Residue replacements in a minibinder against a UPF0033 domain-containing protein

The target was a UPF0033 domain-containing protein from Methanosarcinales, possibly a single domain of it. The site spanned one helix, the neighboring strands and nearby loops.

Target sequence: MAIIPEFELDVRGEKCPYPLIRMQHEIEKLPKGGVLEVIANDPEAWQNIDVWLTKSGHEFIDVVIRKGDYHIFVRKN

Starting minibinder, 84 residues: SNGLSEREVDRYMGIFKTLDAMAASVLAESDDERALKEILAGVRELQRIVEGVGARSERAKTLLRFIKFLRRAVERSIREIQAQ

In silico complex, binder last:
């Protein structure tokens, strides 16, 4: 099943806290139920995103590797 | 308390990083489904081992989260290749 994001956010190579600041900024712009795709290049980024999802109340949908990068899909609640 | 020792966490973290690098390499270059299925089998076995011994320390819990994340990413990547 294809996941179609409203916005694609590339945080590859960025260090804490910039990915989370940018994620918060972009997800606030989305309609409720909207999907943000986050592109990251290491699994440590997932740990930070997981913590952020717990605190913000937004929802993890799925993750896939494409061309060697993590594509992480989250939904605005 | 029982569960994974610090030395075991270090060893399994190393194995996880190898599997992660292998998956990233395959999916950057070839999308070789057979290779990905072998990697997935390795990731699943690592998950089983870590869950069986027990992830009680914060480092061990972090390792288990990494393993589950990679497993899901590889499973999804295989499904995308199969759908092409």
């Amino acid at each position: 099943m294809a996941i179609i994001p409203e916005f694609e956010l590339d945080v590859r190579g960025e260090k804490c806290p910039y990915p989370l600041i940018r994620m918060q900024h972009e997800i606030e712009k989305l309609p409720k139920g909207g999907v943000l795709e986050v592109i990251a290049n290491d699994p440590e980024a997932w740990q930070n995103i997981d913590v952020w999802l717990t605190k913000s109340g937004h929802e993890f949908i799925d993750v896939v590797i494409r061309k060697g990068d993590y594509h992480i899909f989250v939904r605005k609640n | 308390s029982n569960g994974l020792s610090e030395r075991e966490v270090d060893r399994y973290m190393g194995i996880f990083k190898t599997l992660d690098a292998m998956a990233a390499s395959v999916l950057a270059e070839s999308d070789d489904e057979r290779a990905l299925k072998e990697i997935l089998a390795g990731v699943r076995e690592l998950q089983r081992i870590v869950e069986g011994v027990g992830a009680r320390s914060e480092r061990a819990k972090t390792l288990l989260r990494f393993i589950k994340f990679l497993r899901r990413a590889v499973e999804r990547s295989i499904r995308e290749i199969q759908a092409q």

All structures and changes in binding came from computational prediction, and none was measured experimentally. Each step made replacements in the working design, the best binder up to that point. The starting design had no reliable placement on the target.

Step 1 made D20L in binder helix 1 and F69V in helix 3, where the original residues had no assignable contacts. The modelled interaction got weaker. The variant could not be placed reliably either, so contacts offered no explanation, and it was discarded.

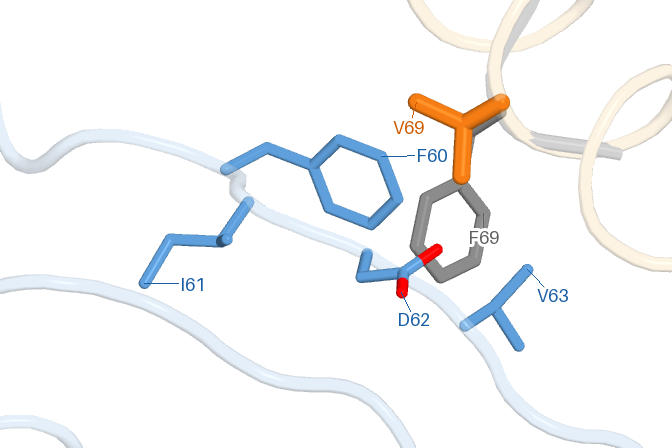
F69V near target F60, I61, D62 and V63, with the old binder laid onto the new pose, the old side chain gray, the new one orange and target residues blue. Each close-up shows one of several predicted models, with close polar atoms joined by dashes; a bond that most other predictions lack is treated as absent in the text.

Step 2 combined V53K in helix 2 with S77A in helix 3, again with no known partners. The variant was inferior by the score and was dropped. Its position remained uncertain, leaving the cause open.

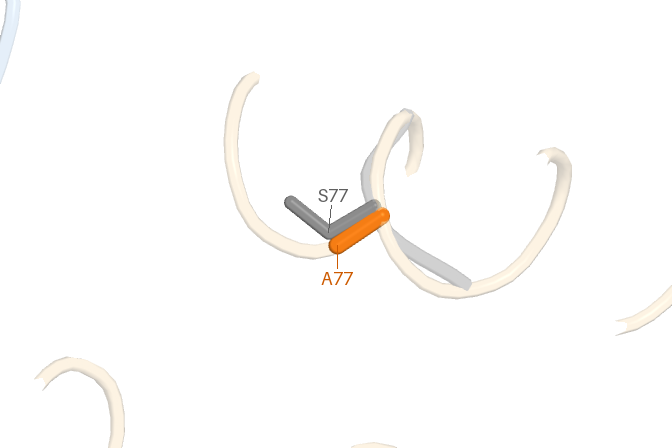
S77A, with the old binder laid onto the new pose and no target residue close enough to draw.

Step 3 introduced L27V and F69W into the still unplaced starting design. Predicted binding was about the same. V27 lay against target I65 and R66, and W69 against target W46, I49, D50, L53 and F60. This packing brought no evident advantage, and neither replacement was kept.

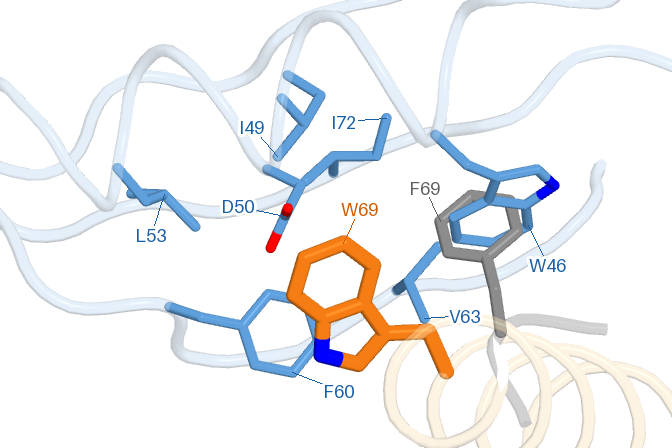
F69W among target W46, I49, D50, L53 and F60.

Step 4 tried F66K and R79Y, two helix 3 positions without established contacts. The modelled interaction hardly changed. No dependable binding arrangement emerged, and the starting design stayed in use.

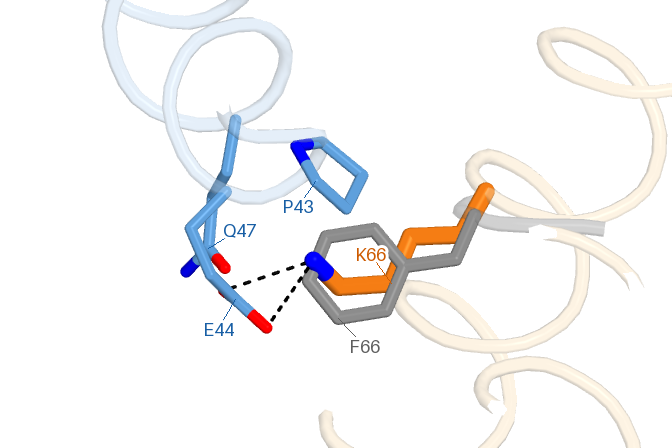
F66K with target P43, E44 and Q47.

Step 5 exchanged two helix 3 arginines, whose partners were unknown, through R72W and R76W. The result was expected to be a weaker binder and was set aside. The added aromatic surface did not settle the binder on the target, so the loss could not be traced to contacts.

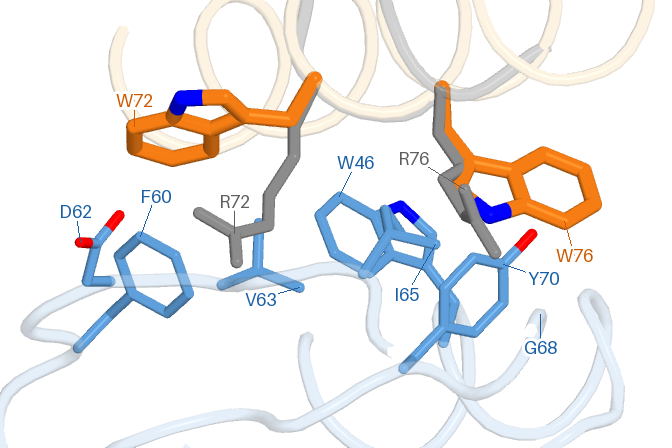
R72W and R76W near target W46, F60, D62, I65 and Y70, with the old binder laid onto the new pose.

Step 6 made F66W and F69R, replacing two phenylalanines with no defined contacts. The modelled interaction got far stronger, and this became the working design. W66 packed against target W46, Q47, D50 and V51 and hydrogen-bonded to D50. R69 rested on target W46 and F60 and formed a salt bridge with D50. Both side chains offer a broad packing surface plus a hydrogen-bond donor, which phenylalanine lacks. That probably suited a patch where an acid lies among aromatic residues, although the two contributions were not separated.

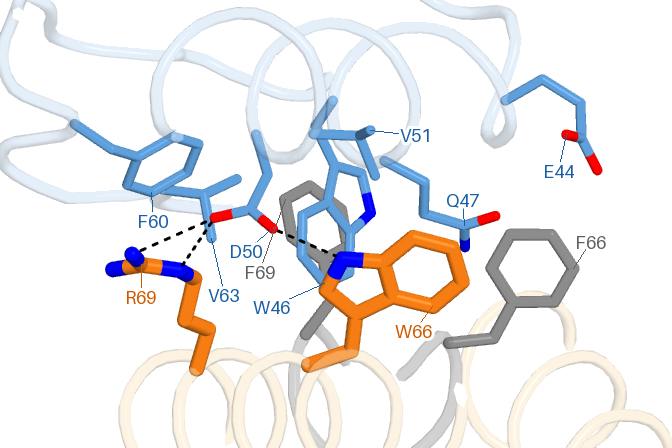
F66W and F69R with target W46, Q47, D50, V51 and F60.

Step 7 tested R76N and E80K. Binder R76 had formed a salt bridge with target D62 and packed against V64, while binder E80 had paired with target R66. The variant was inferior by the score and was not kept. N76 only grazed target D62, and K80 put a positive charge beside target R66. Binder S77 also lost its hydrogen bond to the target I65 backbone. The poorer charge match probably outweighed a new salt bridge from binder R72 to target D62.

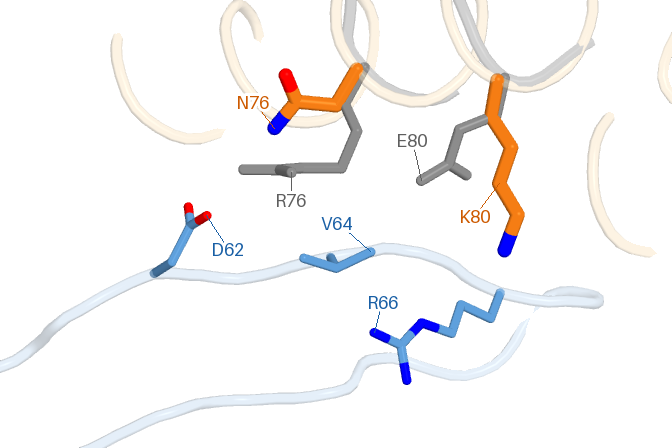
R76N and E80K with target D62, V64 and R66.

Step 8 made F16Y and R69K. Both old residues had touched target W46, and R69 had also engaged target F60 and D50. The variant was expected to be a far weaker binder and was rejected. Y16 kept its packing and added a hydrogen bond to target Q47, K69 retained arginine's partners, and binder K17 lost its links to target E44 and Q47. These changes did not readily explain so large a drop. Lysine may have been a poor substitute for arginine's flat, multiply donating end group, but the tyrosine could also have contributed.

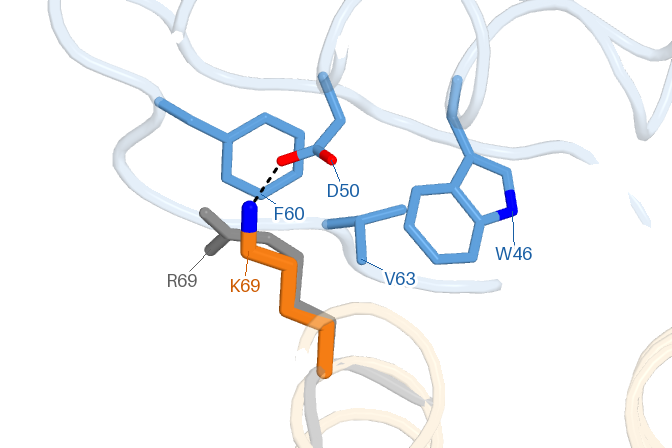
R69K with target W46, D50, F60 and V63.

Step 9 paired K17H with D20W. K17 had made a salt bridge to target E44 and a hydrogen bond to Q47. D20 had hydrogen-bonded to target W46, Q47 and Y70 and packed against Y70. The modelled interaction got far weaker, and the pair was dropped. The binder no longer had a reliable placement, plausibly because tryptophan was too bulky for the polar niche around position 20.

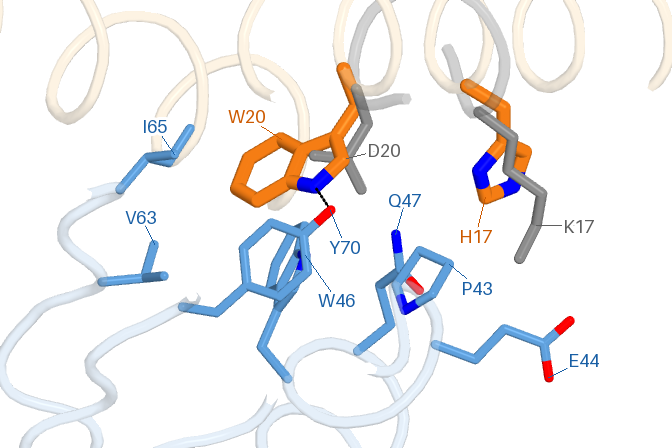
K17H and D20W with target P43, E44, W46, Q47 and Y70.

Step 10 introduced A24H and R65H. A24 had lightly touched target I65, G68 and Y70, while R65 had lain against target D50 in a salt bridge. This variant was far inferior by the score and was discarded. Its contacts could not be assigned. Crowding at binder position 24 and loss of a full positive charge at binder position 65 were both possible causes.

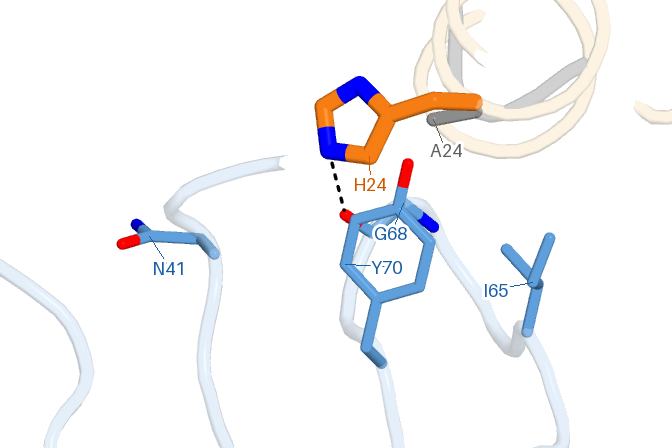
A24H with target N41, I65, G68 and Y70.

Step 11 made A28S, at a residue just reaching target K67 and G68, and R65L, at the arginine paired with target D50. A much weaker binder was predicted, so the working design stood. S28 remained marginal, L65 scarcely reached target D50, and binder R72 gained a salt bridge to target D62. Since leucine cannot pair with an acid, the lost bridge to D50 was the likelier cause.

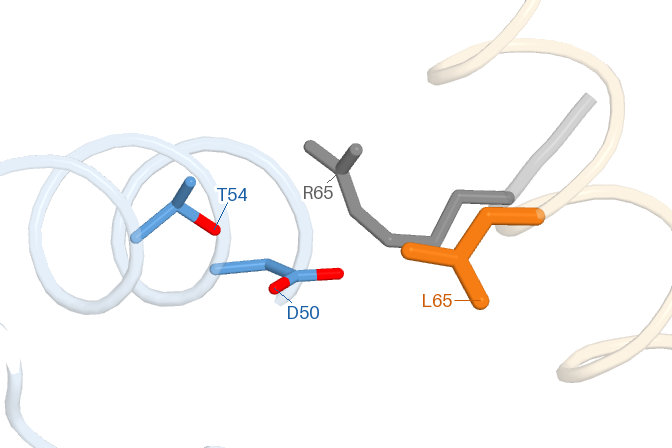
R65L with target D50 and T54.

Step 12 combined D20L with L27G. D20 had bonded to target W46, Q47 and Y70, and L27 had rested on target I65. The modelled interaction became far weaker, and neither replacement was retained. No trustworthy arrangement remained. Leucine cannot make aspartate's side-chain hydrogen bonds, while glycine removes packing surface and tends to loosen helices, so either could have been responsible.

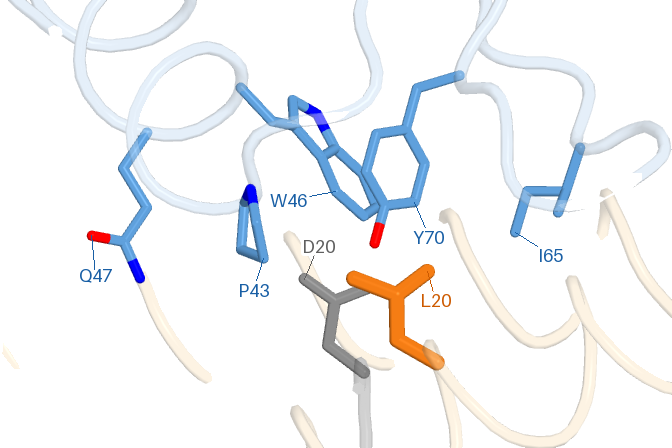
D20L with target P43, W46, Q47, I65 and Y70.

Step 13 tried R11T and W66N. R11 had no consistent target contact, whereas W66 had covered target W46, Q47, D50 and V51. By the score the variant was far inferior, and it was dropped. Its placement became uncertain, most likely because asparagine, although able to hydrogen-bond, could not replace the ring's packing against the target helix.

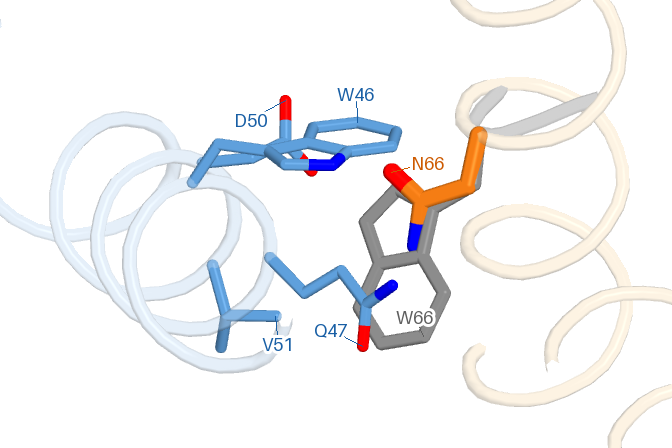
W66N with target W46, Q47, D50 and V51, the variant laid onto the earlier design's pose.

Step 14 made D20I and L27W, altering the hydrogen-bonding aspartate beside target Y70 and the leucine on target I65. The result was expected to be a far weaker binder and was not adopted. It could not be positioned with confidence. A nonpolar residue at position 20 probably left polar target groups unsatisfied, and tryptophan may have been too large at 27.

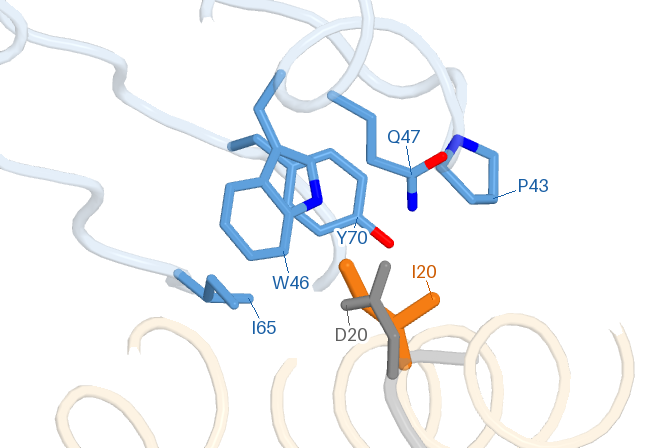
D20I with target P43, W46, Q47, I65 and Y70.

Step 15 joined A23W to R76E. A23 had brushed target I65, and R76 had engaged target D62 and V64. The modelled interaction got much weaker, leaving the working design unchanged. New contacts could not be established. Glutamate would be expected to repel target D62, and tryptophan may not have fitted the space alanine had occupied.

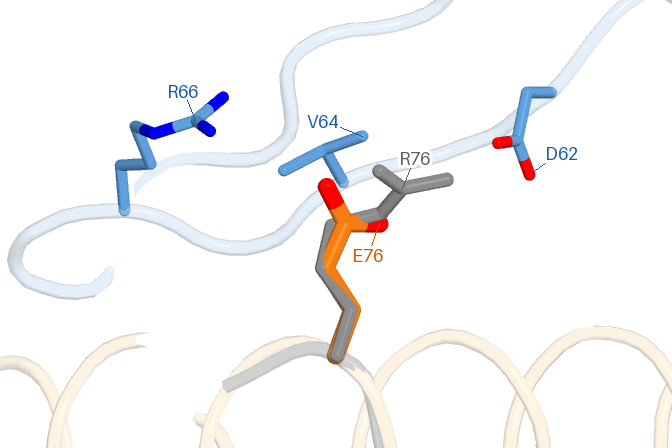
R76E with target D62, V64 and R66, the variant laid onto the earlier design's pose.

Step 16 introduced L27F and R69Q. L27 had contacted target I65, and R69 had spanned target W46, F60 and D50. The variant proved far inferior by the score and was rejected. The binder again lacked a defined position. Neutral glutamine could not preserve the salt bridge to target D50, a plausible cause, though the larger ring at position 27 may also have mattered.

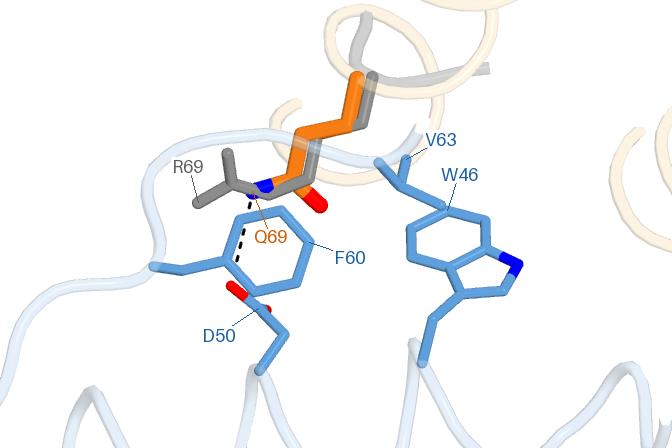
R69Q with target W46, D50, F60 and V63.

Step 17 made K17N and D20N. K17 had been linked to target E44 and Q47, and D20 to target W46, Q47 and Y70. The modelled interaction got stronger, and both replacements entered the working design. N17 made only slight contact with target Q47. N20 packed against and hydrogen-bonded to target W46 and Y70, bonded to the target P43 backbone, and also made a backbone hydrogen bond to Y70. Elsewhere, binder A24 settled onto target G68 and binder R72 bridged to target D62, while binder R65 lost its packing on target D50 but kept the salt bridge. Asparagine is about the size of aspartate but can donate a hydrogen bond to a backbone carbonyl. This may explain the gain, although D20N was not tested alone.

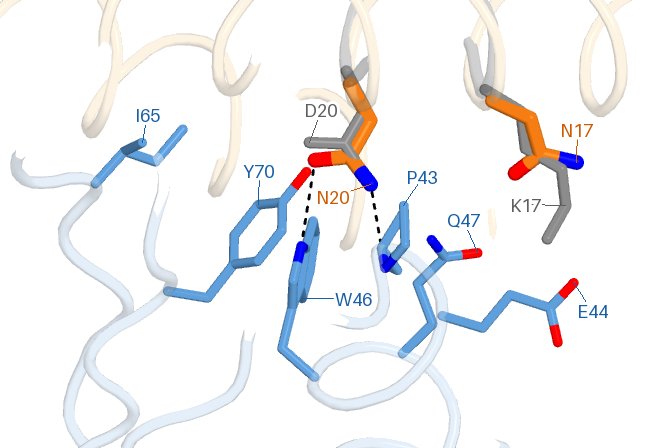
K17N and D20N with target P43, E44, W46, Q47 and Y70.

Step 18 tested R65H and R72E, at arginines that had formed salt bridges with target D50 and D62, respectively. The variant was expected to be a far weaker binder and was discarded. H65 hardly reached target D50, and E72 placed a negative charge near target D62. Binder R69 left D50 for target D62 and the I61 backbone, and binder W66 lost its packing on D50. Removing positive charge opposite both acids apparently disrupted the neighboring contacts as well.

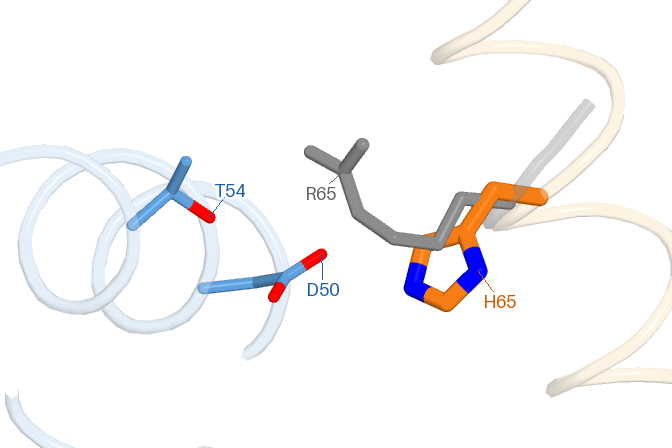
R65H with target D50 and T54.

The best design overall came from step 17. It carried K17N, D20N, F66W and F69R and was expected to be a far stronger binder than the starting design, with a confidently predicted interface.

Final sequence: SNGLSEREVDRYMGIFNTLNAMAASVLAESDDERALKEILAGVRELQRIVEGVGARSERAKTLLRWIKRLRRAVERSIREIQAQ

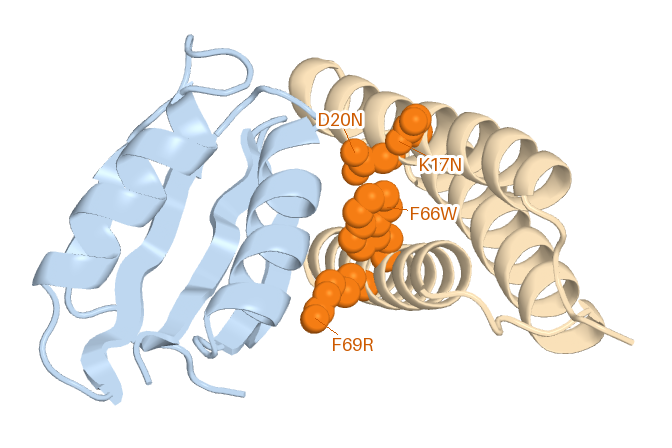
The whole final complex, with the target pale blue, the binder pale orange and side chains that differ from the start as orange spheres.

The predictions favored a binder that combined packing with polar bonding around target W46 and D50. On binder helix 3, this meant tryptophan at 66 and arginines at 65 and 69. Along the target strand, they favored complementary charges, with binder R72 and R76 facing target D62 and binder E80 facing target R66, while binder A73 and S77 met target I65. On helix 1, the favored design had F16 against target W46 and Q47, a compact donor and acceptor such as asparagine at 20, small residues at 23 and 24, and leucine at 27 against target I65.

Because replacements came in pairs, these individual preferences remained inferences. The predictions disfavored variants with bulky or nonpolar residues at binder position 20, large rings at 23, 24 or 27, glycine at 27, or a small side chain at 66. They also disfavored variants that placed like charges opposite target D62 or R66, or that gave up either arginine facing target D50, even for lysine at 69.